The target is UbiE, a methyltransferase of ubiquinone and menaquinone biosynthesis, from the Terrabacteria group. The sequence used may cover just one domain.

Target sequence: MVAKFGEELLEHGCHSYTGIEGSELMYEKAKKQLENKNGTVHFLNLKDYTYPPSTFDLVTSRLALHYIEHLDIIFQNVFQTLKTNGTFTFSVQHPVITSSFESLQTSGKRTSWLVDDYFETGKRVEPWIDQEVIKYHRTTEEYFTLLQQAGFTITSLKEATPNRNCFQDEEEYERRLRIPLFLLFSCRK

Its site runs from the strands at Ser16–Ile20 and Leu58–Arg62 across a sheet face bearing Thr89 and Leu184 to loops around Trp113 and Phe182. The starting design, a 66-residue minibinder, pairs its first strand with both target strands and covers the rest with a long loop and two helices.

Starting binder: FDLLVLSGFPLDFSIFDDDPEAVIEEENSAMPELIRENFPGEDGEALREFLQAPSEEQREYLRERR

Backbone model:
Amino acid sequence: MVAKFGEELLEHGCHSYTGIEGSELMYEKAKKQLENKNGTVHFLNLKDYTYPPSTFDLVTSRLALHYIEHLDIIFQNVFQTLKTNGTFTFSVQHPVITSSFESLQTSGKRTSWLVDDYFETGKRVEPWIDQEVIKYHRTTEEYFTLLQQAGFTITSLKEATPNRNCFQDEEEYERRLRIPLFLLFSCRK
Amino acid sequence: FDLLVLSGFPLDFSIFDDDPEAVIEEENSAMPELIRENFPGEDGEALREFLQAPSEEQREYLRERR
């Protein structure tokens, strides 16, 4: 939970916390948890926030940016809102996963994921039980290039692996190692 | 330090019929360390500690959606 995290940081050395929440439910929870603290949360789409220049030491985003159609604009805004030597760190769903959601037509535990149309970047529709979710597929290279074009120096690129401690069964752990789920970047202004 | 958090829509963990705890911990095992490695000093260590403990509320929400 972003709001609980921010509250503890303000108590432990974070001077200020600002959150941009796209979910009304999460916004209301975060707002309540930050009452009377040097913390602020906005219920906005990331594209609609007015990014103040040279204000933040760190910008983070976890599993949110693959929903954004015009990511180049968001990266430009983040670059400008960071102080000199500021850090931008984020995670997205892995391009292997976002390339095609055809694998979701079958259920059950998987040992492979269908990669299709990988270089055809753009809109994808992920089926959920009661709805469809729009995500925007980008190659790993496109993420890298968009960050550089915004002015960032990319300091790290990571692909998360399963945490062995979460598995009792070695076979399940080995199955989860077969498919990458997340791509992570850290960047510096 | 001054922190901006960009949150989008929840529930990115719903794409697999796997244990959502394991999916959450997969990203959680990497993101805090990446921040610590790239956001220096005691502030980075403090941030790492808190990022490794996703909220019980988020975990319950994901369990209910699976």

All structures here are generated by a model, and all outcomes are predicted from those structures rather than measured. Each design alters the parent, meaning the best binder so far.

## Design 1: Ser14Pro and Pro54Gln

Neither Ser14, in the binder's long loop, nor Pro54, in its second helix, makes steady contact with the target. The pair of substitutions outperforms the starting design in silico, and both are carried forward. Pro14 rests against target Gln93 and Leu104, while Gln54 hydrogen-bonds to target Arg62. Either contact could contribute, as could removing a proline from a helix.

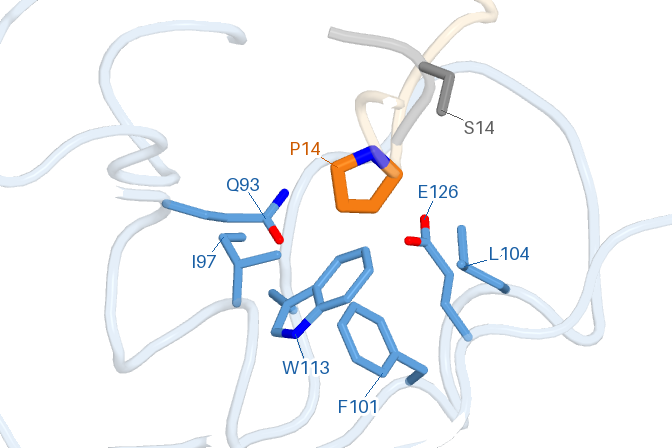
Ser14Pro near target Gln93 and Leu104, with the old binder overlaid on the new pose, the old side chain gray, the new one orange and target residues blue. The close-ups each come from a single predicted structure, whose polar contacts are dashed; the discussion ignores those that don't recur across predictions.

## Design 2: Asp2Glu and Leu3Glu

In the binder's strand, Asp2 hydrogen-bonds to target His15 and Ser16 and forms a salt bridge with Lys83, while Leu3 lies against target Tyr17 and Leu58. This design underperforms the parent by a wide margin in silico. Backbone pairing survives at both positions, but Glu2 loses His15 and Lys83, and Glu3 loses Tyr17. Placing a charge in leucine's hydrophobic setting is a plausible cost, though the two effects cannot be separated.

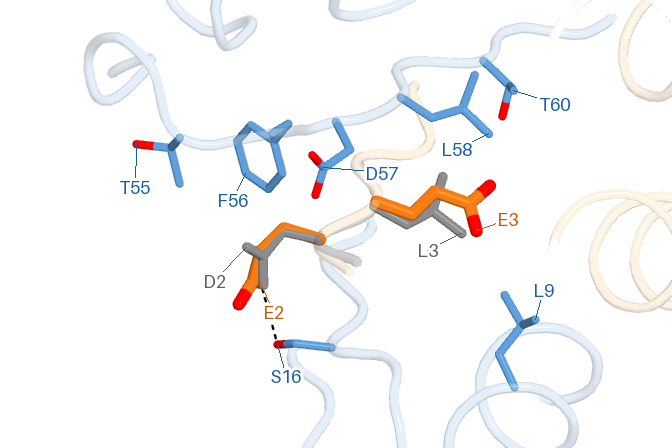
Asp2Glu and Leu3Glu among target Ser16, Phe56, Asp57 and Leu58.

## Design 3: Asp2Pro and Leu34Ile

Binder Asp2 is replaced again, along with Leu34, which reaches from the first helix to target Thr89, Lys158, Leu184 and Ser186. In silico, the result is level with the parent, which stays. Pro2 keeps backbone bonds to target Asp57 and Leu58 without the aspartate's polar contacts, and Ile34 trades Thr89 for Ser156 and Phe185. The Lys83 salt bridge appears dispensable here, although a gain at one position could mask a loss at the other.

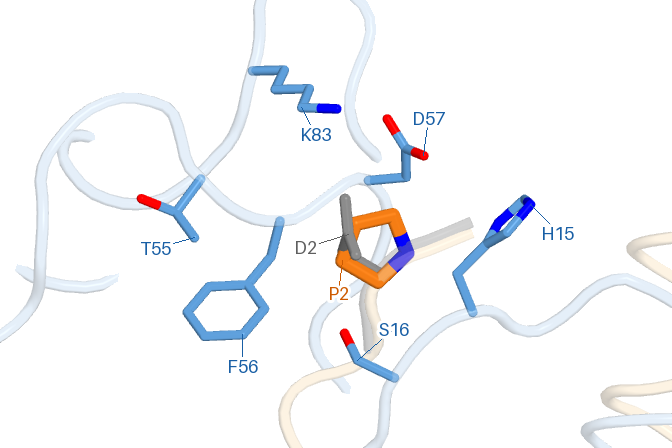
Asp2Pro beside target His15, Phe56, Asp57 and Lys83.

## Design 4: Phe9Gly and Leu34Ile

Leu34Ile, on the target's sheet face, now accompanies the removal of binder Phe9, a loop side chain that only grazes target Leu63. Together they outperform the parent in silico and are both kept. Ile34 again reaches target Ser156 and Phe185. Gly9 makes little contact, but neighboring Pro10 settles against target Tyr67. Glycine may let the loop fit better, though it is never tested alone.

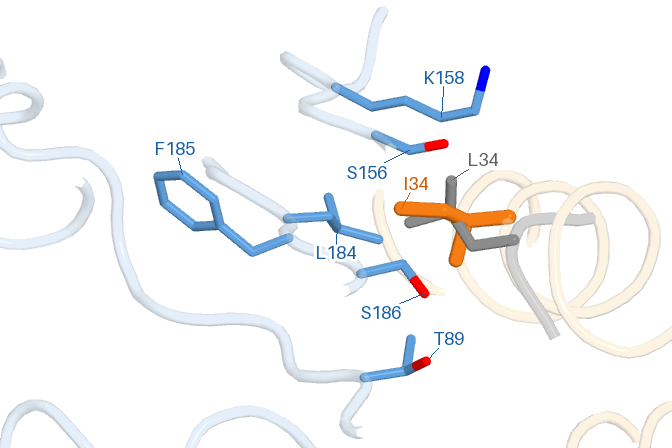
Leu34Ile over target Ser156, Lys158, Leu184 and Phe185.

## Design 5: Leu11Pro and Phe13Tyr

Both binder loop residues touch target Leu63, and Phe13 also meets Phe182. The design underperforms heavily in silico. Tyr13 retains both partners, but Pro11 only brushes Leu63, and binder Pro10 and Asp12 lose contacts. A proline directly after Pro10 may overconstrain the loop, or the tyrosine hydroxyl may suit this nonpolar patch poorly.

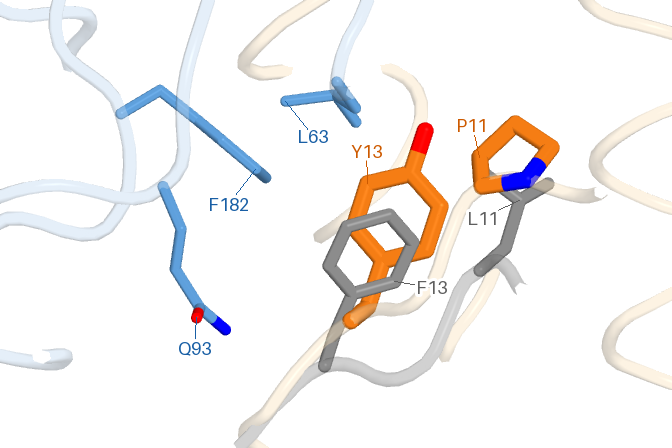
Leu11Pro and Phe13Tyr near target Leu63 and Phe182.

## Design 6: Leu3Ala

This substitution shortens the binder side chain lying against target Tyr17 and Leu58. It underperforms the parent in silico. Ala3 keeps the backbone bonds to target Ser16 and Thr18 but reaches neither Tyr17 nor Leu58, suggesting that the strand needs hydrophobic bulk here as well as pairing.

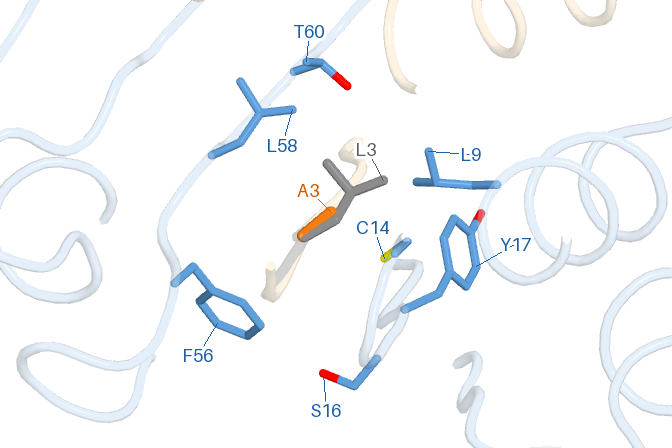
Leu3Ala near target Tyr17 and Leu58.

## Design 7: Val5Ser and Phe16Asp

Binder Val5 touches target Tyr17 from the strand, and Phe16, in the loop, contacts target Arg110, Trp113, Ile179 and Leu181. The in silico outcome is essentially unchanged, so neither substitution is kept. Ser5 preserves the backbone pairing and the Tyr17 contact. Asp16 leaves the hydrophobic patch and forms a salt bridge with Arg110, which may compensate for the lost packing.

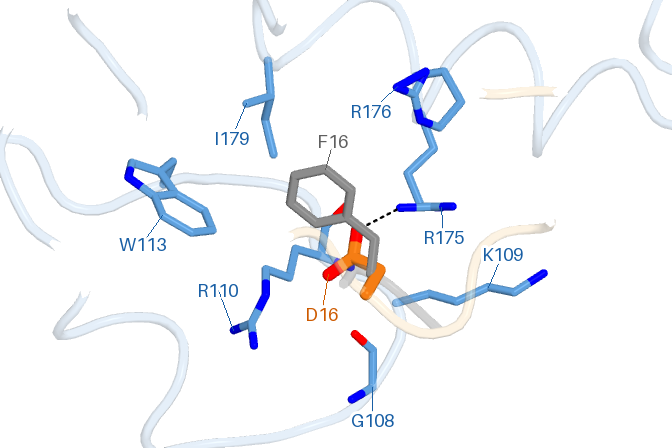
Phe16Asp near target Gly108, Lys109, Arg110 and Trp113.

## Design 8: Asp2Ala and Phe13Tyr

The binder gives up the carboxylate that engages target His15, Ser16 and Lys83, and adds a hydroxyl to the ring touching Leu63 and Phe182. In silico, this combination underperforms the parent. Ala2 holds its backbone bonds, while Tyr13 has no steady contact. Both designs containing Tyr13 fall behind, which casts suspicion on it, but neither isolates it.

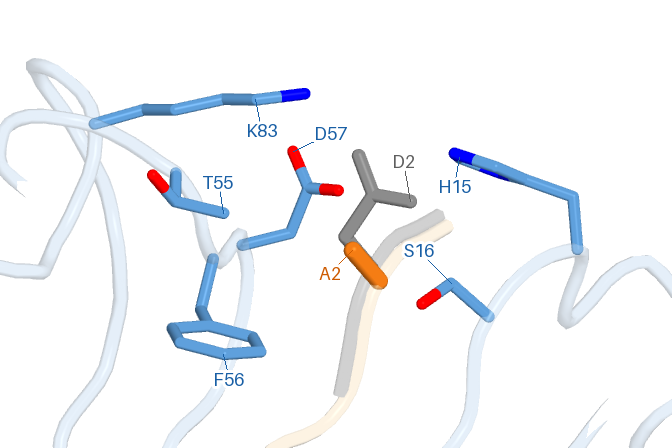
Asp2Ala beside target His15, Ser16 and Lys83.

## Design 9: Val5Glu

Binder Val5 touches target Tyr17 and pairs through its backbone with Thr18 and Ile20. Glutamate here neither outperforms nor underperforms in silico, and valine stays. Glu5 keeps those contacts and adds a hydrogen bond to Tyr17. Taken with the serine variant, this suggests that the position contributes mainly through its backbone.

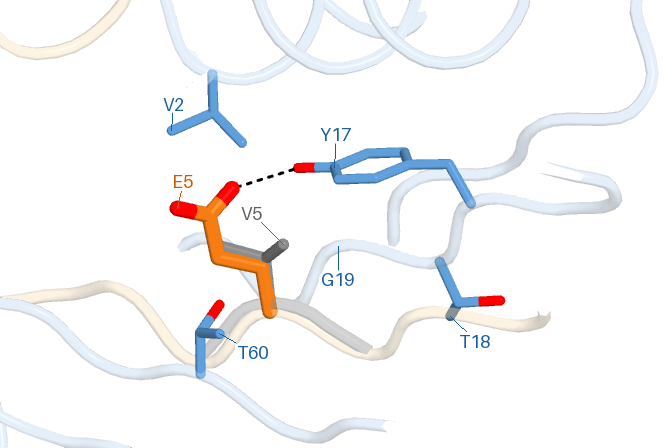
Val5Glu near target Tyr17 and Thr18.

## Design 10: Asp2Tyr and Gly8Pro

Binder Asp2, with its polar links to target His15, Ser16 and Lys83, changes alongside Gly8, which skims target Gly22, Leu63, Ala64 and Tyr67 just past the strand. The design greatly underperforms the parent in silico. Tyr2 lies against His15 and Ser16 without the aspartate's hydrogen bonds, and Pro8 meets Ala64. Binder residues 10 to 12 lose contacts, so proline may distort the loop, though the bulky tyrosine could also be responsible.

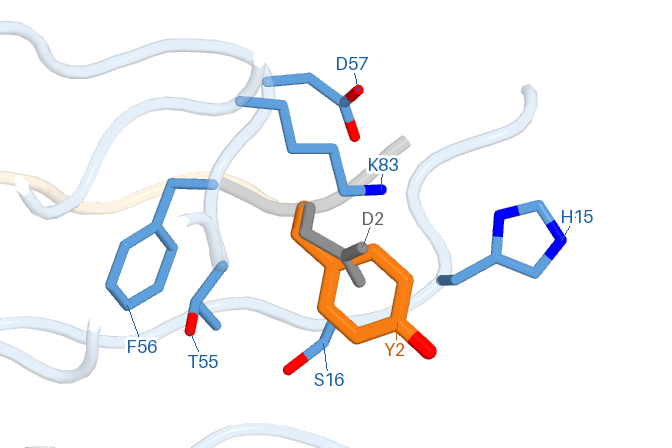
Asp2Tyr beside target His15, Ser16 and Phe56.

## Design 11: Phe39Val

Binder Phe39, in the loop between the helices, touches target Leu58. The valine variant outperforms the parent in silico and replaces it. Val39 keeps Leu58 and adds target Thr87, while binder Phe1 gains Leu58 and Leu47 gains Thr60. The smaller side chain probably lets its neighbors sit closer to the target's sheet.

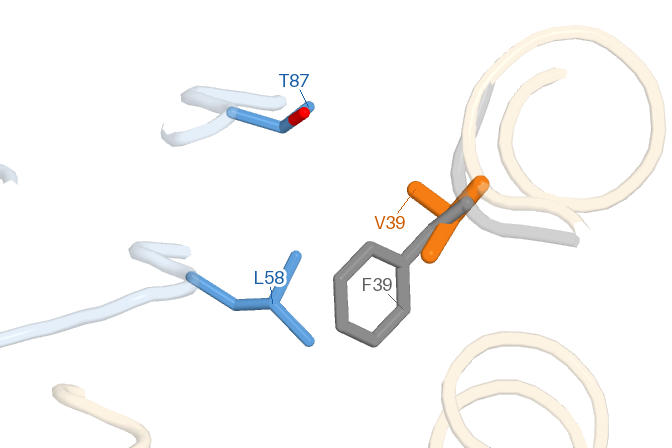
Phe39Val beside target Leu58 and Thr87.

## Design 12: Phe16Asp

Now tested alone, this substitution removes the binder ring touching target Arg110, Trp113 and Leu181. It matches the parent in silico and is not kept. Asp16 again forms a salt bridge with Arg110, while binder Ile15 takes over the Trp113 and Leu181 contacts. The loop seems able to trade aromatic packing for a charge pair.

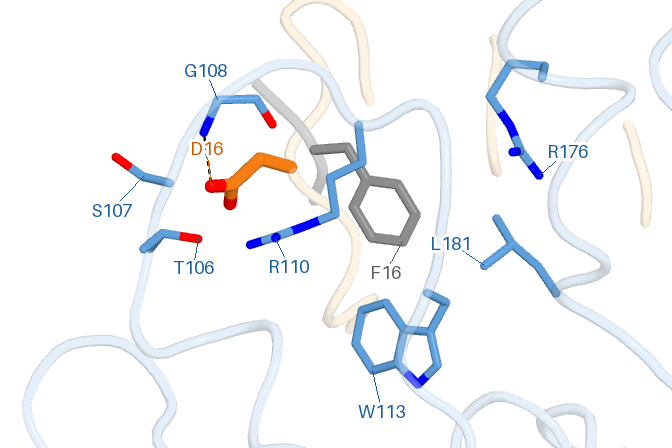
Phe16Asp near target Ser107, Gly108, Arg110 and Trp113.

## Design 13: Leu3Gln

A polar side chain of similar size replaces the binder leucine that contacts target Tyr17 and Leu58. In silico, it underperforms severely. Gln3 keeps its backbone pairing and hydrogen-bonds to target Thr60, but loses both packing partners. The glutamate, alanine and glutamine variants all point to a need for a sizable nonpolar group, which a new hydrogen bond apparently cannot replace.

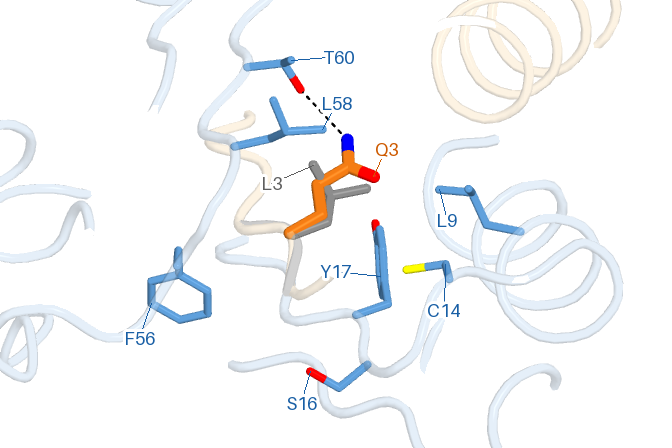
Leu3Gln near target Tyr17, Leu58 and Thr60.

## Design 14: Met31Gln and Glu57Arg

Binder Met31 extends from the first helix to target Arg62, Thr89, Ser91 and Leu184, and Glu57, in the second, touches target Met1 and Phe5. The pair underperforms the parent in silico. Arg57 retains its contacts and adds target Ala3, whereas Gln31 loses Thr89 and only grazes the others. Lost methionine packing is the likelier cause, though the charge reversal may also matter.

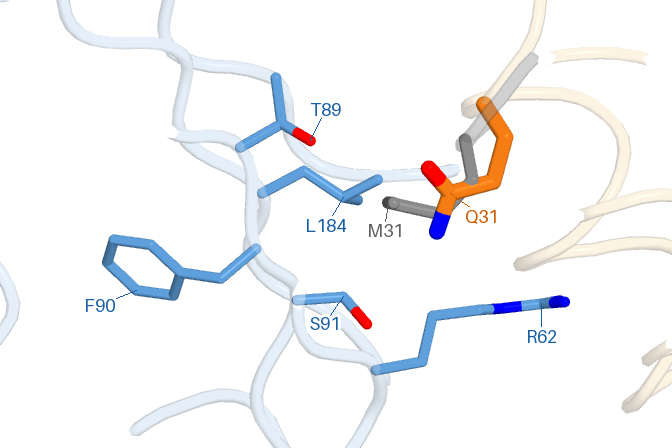
Met31Gln over target Arg62, Thr89, Ser91 and Leu184.

## Design 15: Asp2Asn and Ala53Leu

These substitutions neutralize binder Asp2, the partner of target Lys83, and enlarge Ala53, which touches target Phe5 from the second helix. They bring no clear change in silico, and the parent stands. Asn2 loses His15 and Lys83 but hydrogen-bonds to target Ser16 and the Thr55 backbone. Leu53 finds no partner beyond Phe5. Again, the salt bridge looks optional.

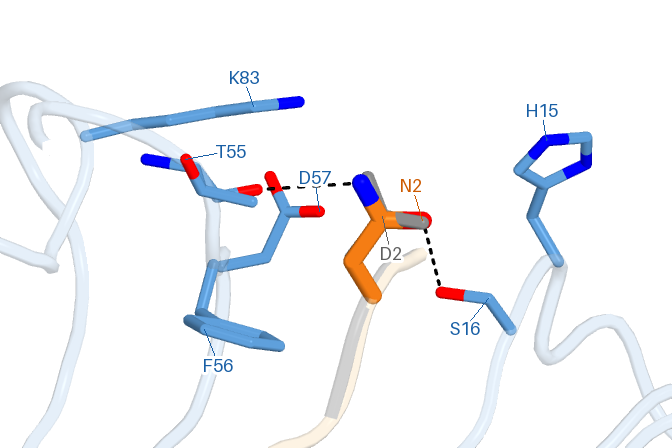
Asp2Asn beside target Ser16, Thr55 and Lys83.

## The final binder

Design 11 is the best overall, carrying Phe9Gly, Ser14Pro, Leu34Ile, Phe39Val and Pro54Gln. It far outperforms the starting design in silico, and its interface is predicted with confidence.

Final binder: FDLLVLSGGPLDFPIFDDDPEAVIEEENSAMPEIIRENVPGEDGEALREFLQAQSEEQREYLRERR

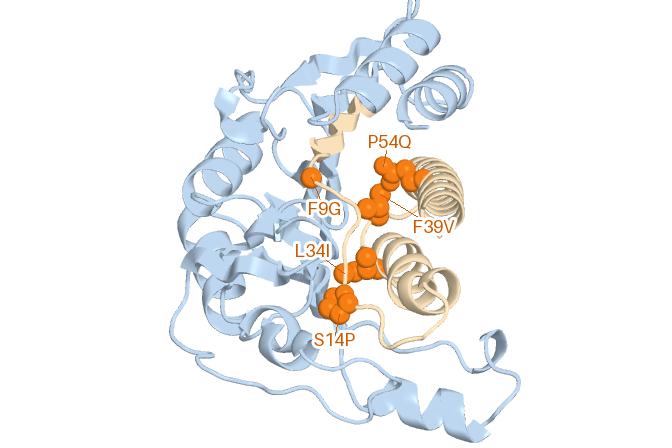
The final complex, with the target pale blue, the binder pale orange and side chains that differ from the start as orange spheres.

## What the target favors

The predictions favor a binder strand paired between target Ser16–Ile20 and Asp57–Thr60, with leucine at position 3 against Tyr17 and Leu58. Binder Leu4 and Leu6 also make extensive nonpolar contacts, but are untested. Over the target's sheet, the best design uses hydrophobic Met31 and Ile34, followed by Val39, where valine is preferred to phenylalanine. Binder Gly9, Pro14, Ile34 and Gln54, the last a partner for target Arg62, are supported only in pairs.

Binder position 5 tolerates polar residues, position 16 accepts phenylalanine or aspartate, and position 2 does not appear to need its charge. The clearest thing to avoid is a small or polar residue at position 3. On weaker evidence from paired substitutions, the predictions also disfavor proline at 8 or 11, tyrosine at 2 or 13, and glutamine at 31.